Mutating a minibinder against a DUF3427 domain-containing protein

The target was a DUF3427 domain-containing protein from Arthrobacter: MCAETATDAFFVTLEKDEKERAASIMYKDYAMSPEVFHWESQNATSPESVTGQRYINHKSLGSKVLLFTRRRQRDENGMTMPYTCLGQLDYVSHSGSKPVGIVWKLHRAMPADVYVEASAVAQ

The starting minibinder was: MLSEKEKIKIVKEDLESLAKSFKSKYKENFENFKVRVTIEKESDDLILAVLDIELENENSKKYYSKVIKYTF

Backbone model:
Amino acid sequence: MCAETATDAFFVTLEKDEKERAASIMYKDYAMSPEVFHWESQNATSPESVTGQRYINHKSLGSKVLLFTRRRQRDENGMTMPYTCLGQLDYVSHSGSKPVGIVWKLHRAMPADVYVEASAVAQ
Amino acid sequence: MLSEKEKIKIVKEDLESLAKSFKSKYKENFENFKVRVTIEKESDDLILAVLDIELENENSKKYYSKVIKYTF
Repeated sequence: MCAETATDAFFVTLEKDEKERAASIMYKDYAMSPEVFHWESQNATSPESVTGQRYINHKSLGSKVLLFTRRRQRDENGMTMPYTCLGQLDYVSHSGSKPVGIVWKLHRAMPADVYVEASAVAQ
Repeated sequence: MLSEKEKIKIVKEDLESLAKSFKSKYKENFENFKVRVTIEKESDDLILAVLDIELENENSKKYYSKVIKYTF
């Protein structure tokens, strides 16, 4: 019924809020290069799960994966920040389980300003 | 390299795919599924899009809105 049109979309807020930072939560979603992005799944997802297999095998399943990022949730005026669409992703590799970390390759390189923001959060 | 028409086509196709994914994710039986895409060209390499999704049945209405920038 919906199988042929499956699309997964990742909406990532790169900068964690004060509560997450105080809890020593590591930044898990970040740019490794202008074309490579590391992303962490939901906690219940393993490489063997239905959802994990959908991500890993998305190309053979004919499904699209899209990445949307923003630096943080709100600007200096308290207004909600928009997401930037970085386009389609291709699966490269994965590590771990529950959650699984996935390395994605972008079809188009990030704009330079986005790359600076997305790579800075990994420090 | 990409024309204005090609950029707008890419944006519309991505947003239509995304709207279909929202519909498939929601398990409630909705009688009405409305999608509105508003696209504005901000510059030669920047398109601003608003994706609005409304799901409605007899007893409830759910509304999702995303503001998205496309850079080329």

All structures and effects on binding were computed, and none was measured.

The first trial examined Ser21→Asp, and predicted binding was diminished. The mutation put a negative charge on the binder's first helix. Neither version could be placed reliably on the target, so no contacts explained the loss, and the starting design remained the current lead.

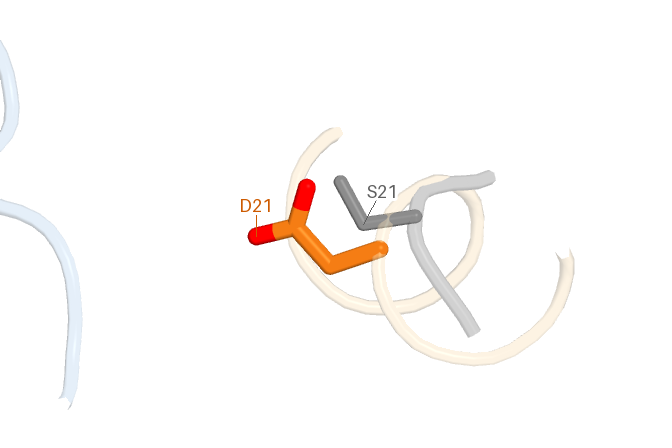
Ser21→Asp, with the old binder laid onto the new pose; old side chains are gray, new ones orange and target residues blue, though none is near enough to appear here. Dashes in these pictures mark polar contacts in a single prediction; the text follows the consensus of the predictions, so the two can differ.

With the mutant Thr71→Pro, predicted binding was enhanced. The binder now settled into a definite position, with Pro71, in its third strand, resting against the target's Thr84 and Pro111. Proline offers a compact nonpolar ring and restrains the backbone, and either property may have helped seat the strand. This became the current lead.

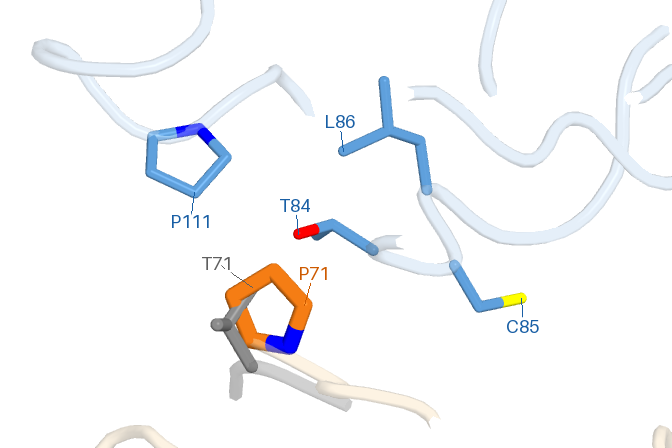
Thr71→Pro, with target residues Thr84, Cys85, Leu86 and Pro111.

Compared with the current lead, the binder carrying Phe72→Tyr showed a loss of predicted affinity. Phe72, at the binder's tail, had lain against the target's Arg108. With a hydroxyl added to the ring, the binder's placement became uncertain, perhaps because that polar group found no partner. Phenylalanine stayed.

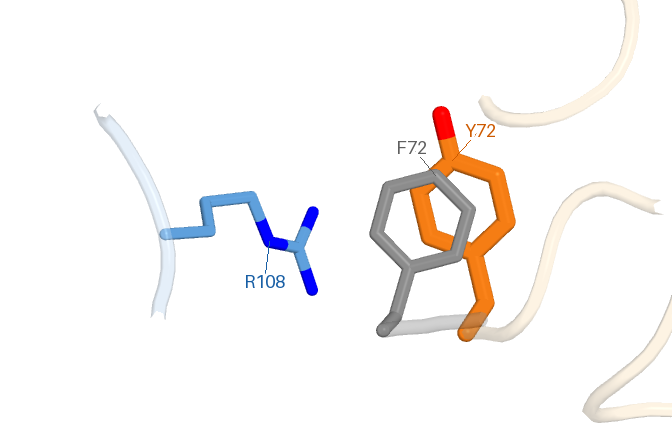
Phe72→Tyr, beside the target's Arg108.

Relative to the current lead, Ser65→Lys was predicted to bind better. Neither residue at this third-strand position made a lasting contact with the target, so the effect was presumably indirect. Nearby, the binder's Lys66 came to rest on target Tyr83, and its Val67 formed a backbone hydrogen bond with the same residue, while its Phe72 eased away from target Arg108. The mutation was kept.

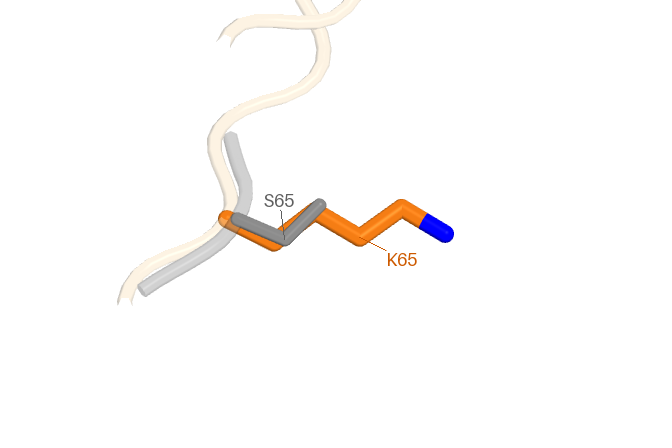
Ser65→Lys, with the old binder laid onto the new pose and no target residue near enough to draw.

Once Phe72→Tyr was made again, now alongside Lys65, the modelled interaction was severely undermined. Phe72 had only grazed the target's Arg108, yet the tyrosine version had no dependable placement. So faint a contact did little to explain so large a loss, and the mutation was dropped.

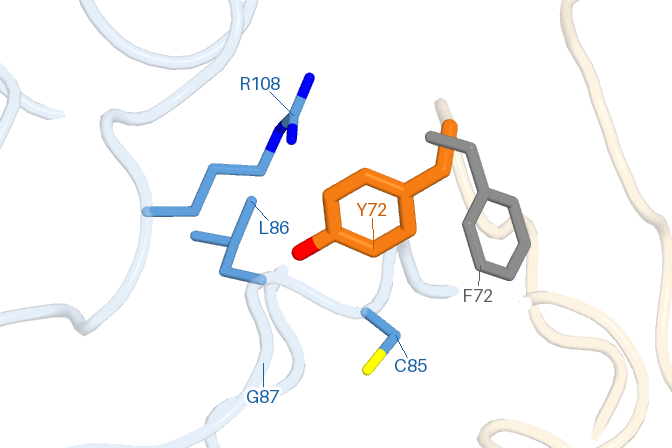
Phe72→Tyr, with target residues Cys85, Leu86, Gly87 and Arg108.

The next trial examined Ser17→Gln, Val67→Met and Tyr70→Leu together, and predicted binding was greatly diminished. In the helix, Ser17 had hydrogen bonded to target Thr7 and the backbone of target Thr5. In the third strand, Val67 had touched target Pro82 and paired its backbone with target Tyr83, while Tyr70 had covered target Cys85. The variant had no clear docking position and was discarded, with no single mutation identifiable as the cause.

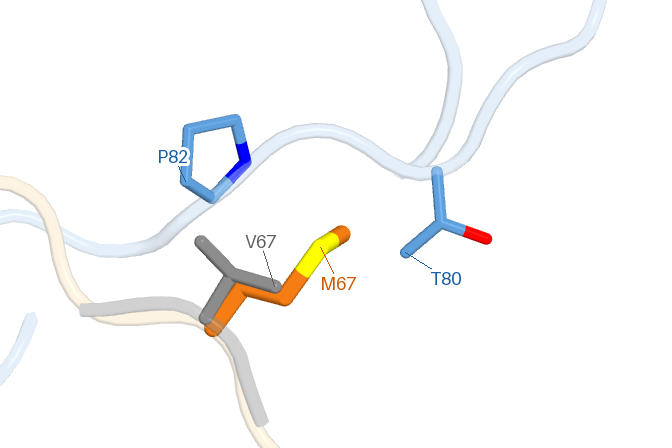
Val67→Met, with target residues Thr80 and Pro82.

For the mutant Lys69→Tyr, computed binding was enhanced. This third-strand position kept its backbone hydrogen bonds to the target's Tyr83 and Cys85 and its contact with target Pro82, but let go of target Thr84. Aromatic rings often sit well against proline, which may have contributed, as may a new salt bridge between binder Lys20 and target Glu4. Tyr69 joined the current lead.

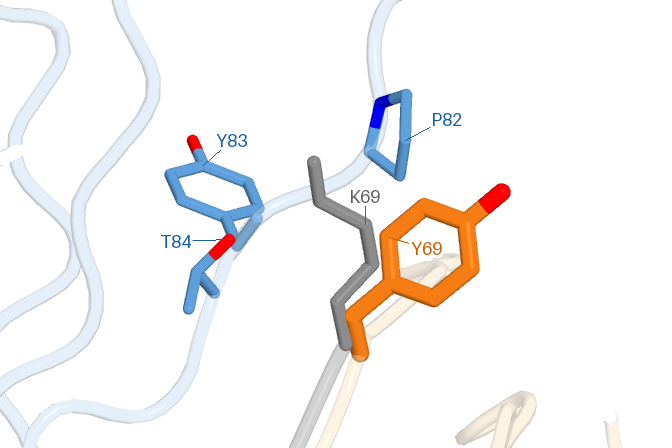
Lys69→Tyr, with target residues Pro82, Tyr83 and Thr84.

In comparison to the current lead, the binder carrying Lys66→His lost predicted affinity. Lys66 had reached from the third strand to the target's Phe11 and Tyr83, probably laying its long hydrocarbon stem against their rings. The shorter histidine held on to neither, and the binder's Lys20 lost its salt bridge. New contacts from binder Pro71 to target Pro111 and from binder Phe72 to target Arg108 did not compensate, so lysine stayed.

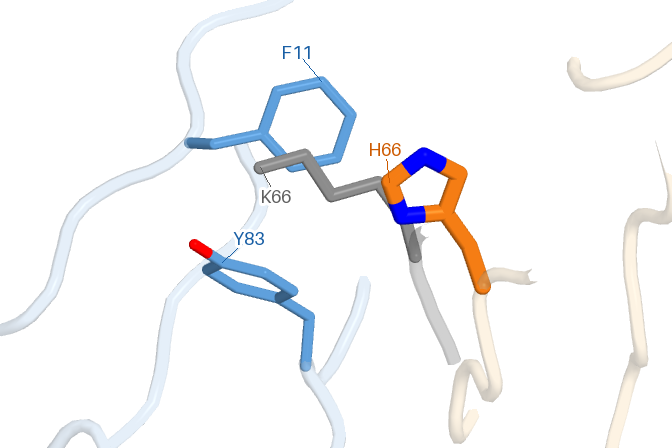
Lys66→His, with target residues Phe11 and Tyr83.

Relative to the current lead, Pro71→Asp was expected to bind far worse. Proline had been nestled against the target's Thr84, and with aspartate no reliable complex emerged. Since proline had also outdone threonine, this end of the strand seemed to prefer a rigid, nonpolar residue to a polar one. Pro71 was retained.

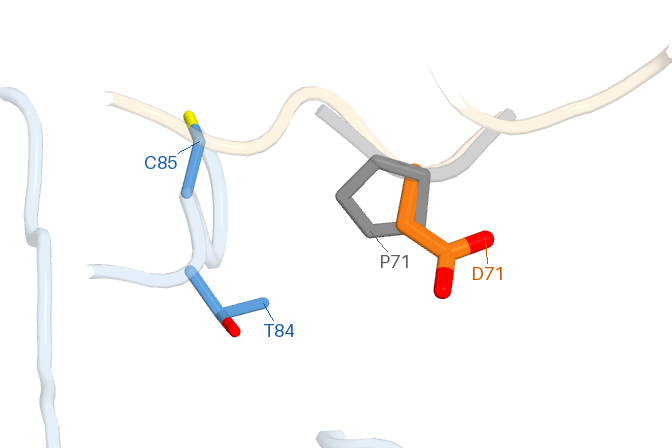
Pro71→Asp laid onto the earlier design's pose, with target residues Thr84 and Cys85.

Once Ser17→Asn, Val67→Ile and Tyr70→Arg were made together, the predicted interaction was badly weakened. The original residues had engaged the target through a hydrogen bond to Thr7, backbone pairing with Tyr83, and packing against Pro82 and Cys85. The variant could not be positioned with any certainty and was set aside. A charged arginine may have suited the nonpolar surface at target Cys85 poorly, but this trial could not separate the three mutations.

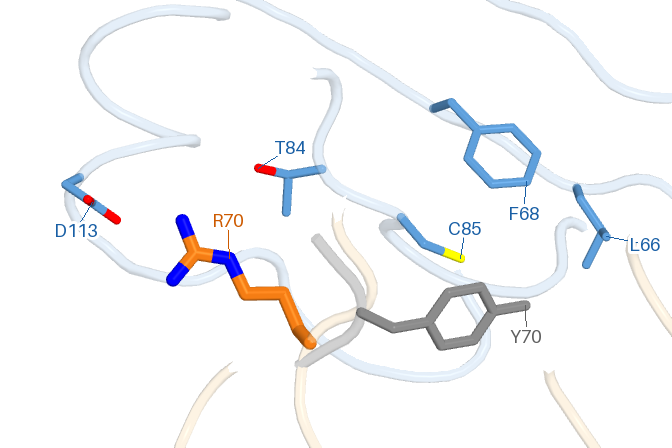
Tyr70→Arg laid onto the earlier design's pose, with target residues Leu66, Phe68, Thr84, Cys85 and Asp113.

Leu15→Lys was examined next, and predicted binding fell sharply. Leu15, in the binder's helix, had leaned on the target's Phe68, whereas the lysine variant found no settled position. The likely cost was a charge placed in an oily environment, which might also have disturbed the binder's own core. Leucine stayed.

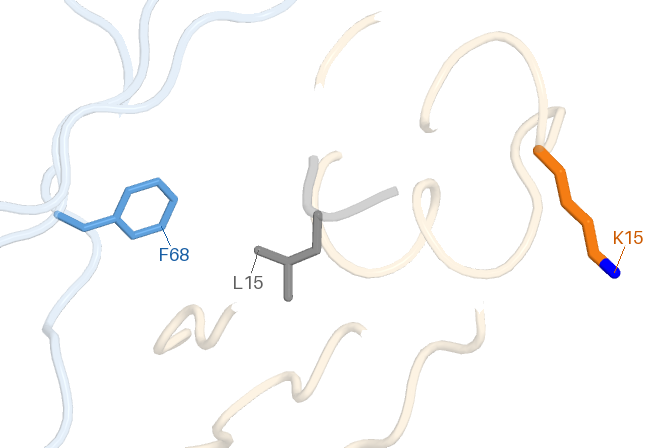
Leu15→Lys laid onto the earlier design's pose, with the target's Phe68.

In the mutant Leu18→Tyr, modelled binding was greatly diminished. One helical turn farther along, Leu18 had fitted among the target's Thr7, Ala9, Phe11 and Phe68. Tyrosine left no trustworthy arrangement of the two proteins, suggesting that this largely hydrophobic hollow could not take a bigger ring with a polar tip. The current lead was unchanged.

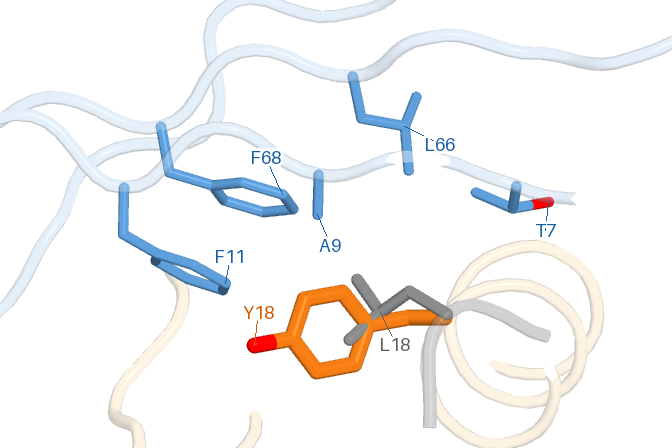
Leu18→Tyr laid onto the earlier design's pose, with target residues Thr7, Ala9, Phe11, Leu66 and Phe68.

Compared with the current lead, the binder carrying Ser21→Phe showed essentially no change in predicted affinity. Serine had touched target Thr7 and hydrogen bonded to its backbone, while phenylalanine lay across the target's Asp8 and Ala9. The binder's Phe22 and Pro71 gained contact with the target's Phe11 and Pro111, respectively, but its Leu15 left target Phe68 and its Leu18 left target Thr7. Binder Ser17 also exchanged its hydrogen bond to Thr7 for simple packing. Gains and losses apparently cancelled, and the mutation was not adopted.

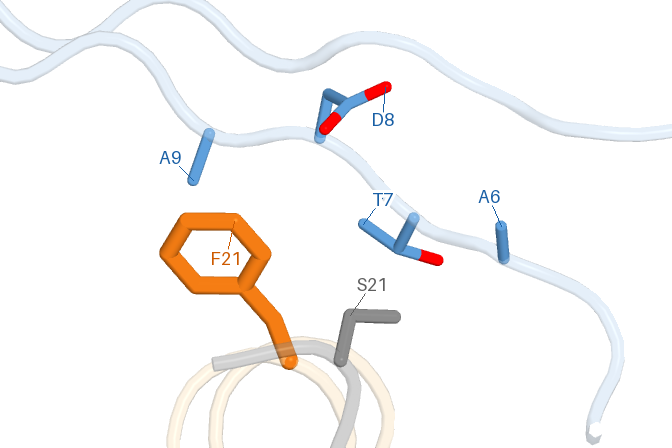
Ser21→Phe, with target residues Ala6, Thr7, Asp8 and Ala9.

Relative to the current lead, the combination of Ser21→Phe, Val37→Tyr and Val67→Glu was predicted to bind better. Phe21 again traded target Thr7 for Asp8 and Ala9, binder Phe22 met target Phe11, and binder Ser17 switched from bonding with Thr7 to resting against it. The binder's Asp14 and Leu15 lost touch with the target's Leu66 and Phe68, respectively.

Position 37, in the first strand, had no consistent target contact before or after. Glu67 preserved valine's packing against target Pro82 and backbone bond to target Tyr83. Because Phe21 alone had been neutral, the gain seemed to need at least one of the other mutations, though the contacts did not show why. All three were carried forward.

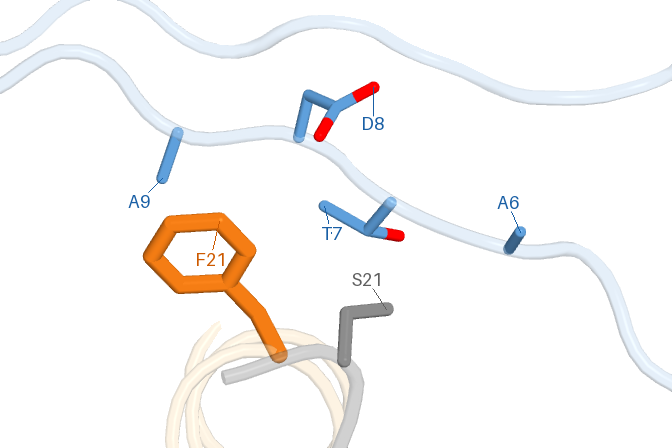
Ser21→Phe within the triple mutant, with target residues Ala6, Thr7, Asp8 and Ala9.

Once Tyr70→Phe was made, the predicted interaction was about as strong as in the current lead. Either ring covered the target's Cys85, so the hydroxyl appeared dispensable. The binder's Phe21 and Phe72 picked up the target's Thr7 and Arg108, respectively, while its Lys66 and Glu67 gave up the target's Phe11 and Pro82. With no clear advantage to the change, tyrosine stayed.

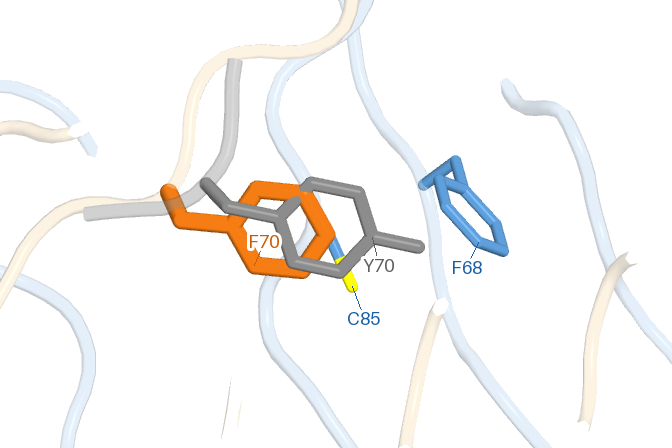
Tyr70→Phe, with target residues Phe68 and Cys85.

Another trial examined Lys66→Ala, and computed binding was diminished. Lysine had lain against the target's Phe11, whereas alanine made no persistent contact. Together with the histidine result, this suggested that the position needed a long, flexible side chain to reach that ring. Lys66 was kept.

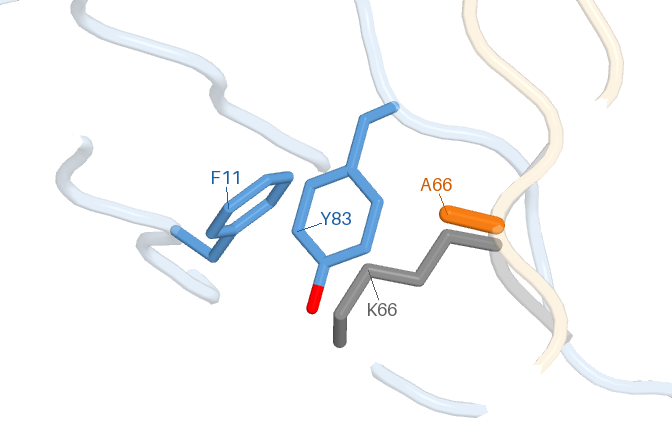
Lys66→Ala, with target residues Phe11 and Tyr83.

With the mutant Phe21→Ile, predicted binding was roughly preserved. Isoleucine touched the target's Thr7 in place of Asp8 and Ala9. Binder Phe22 lost target Phe11, while binder Ile68 gained target Tyr83. This helix position seemed able to fit the target in several comparable ways, and the current lead stood.

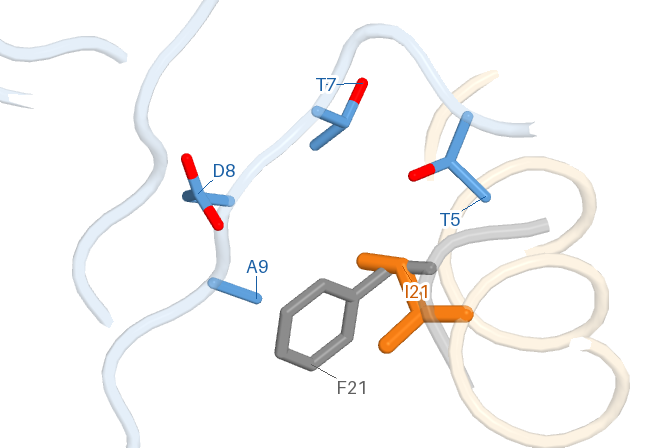
Phe21→Ile, with target residues Thr5, Thr7, Asp8 and Ala9.

The best design overall carried Ser21→Phe, Val37→Tyr, Ser65→Lys, Val67→Glu, Lys69→Tyr and Thr71→Pro. It was predicted to bind far better than the start, with a confidently modelled interface. Its sequence was: MLSEKEKIKIVKEDLESLAKFFKSKYKENFENFKVRYTIEKESDDLILAVLDIELENENSKKYYKKEIYYPF

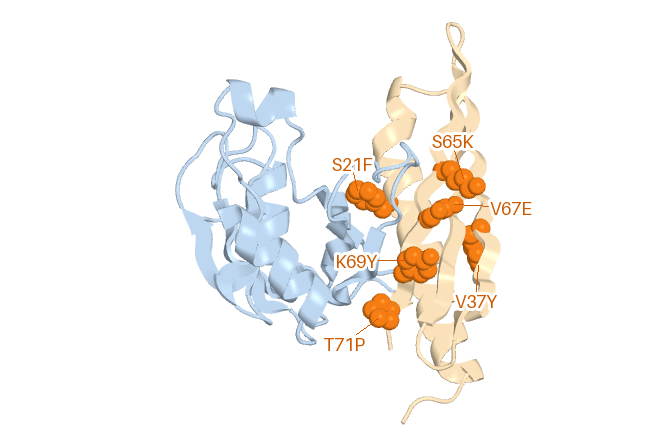
The whole final complex, with the target pale blue, the binder pale orange and side chains that differ from the start as orange spheres.

Taken together, the predictions favored a binder that met this target with both a strand and a helix. The strand paired its backbone, at positions 67 and 69, with the target's Tyr83 and Cys85. Along it, they favored a long side chain at 66 to reach target Phe11, tyrosine at 69 against target Pro82, and proline at 71 against target Thr84. Either tyrosine or phenylalanine served at 70. The binder's Ile68, never varied, supplied hydrophobic packing against the target's Phe11, Phe68 and Cys85, and lysine at 65 seemed to help indirectly.

On the helix, the predictions favored leucine at 18 against the target's Phe11 and Phe68, with binder Phe22 also meeting Phe11. Serine at 17, never changed alone, ended up touching target Thr7 and hydrogen bonding to target Lys64, while position 21 accepted serine, phenylalanine or isoleucine. The changes they disfavored in the binder were lysine at 15, a bulky polar ring at 18, aspartate at 21 or 71, a shorter side chain at 66, and a hydroxyl on the ring at 72.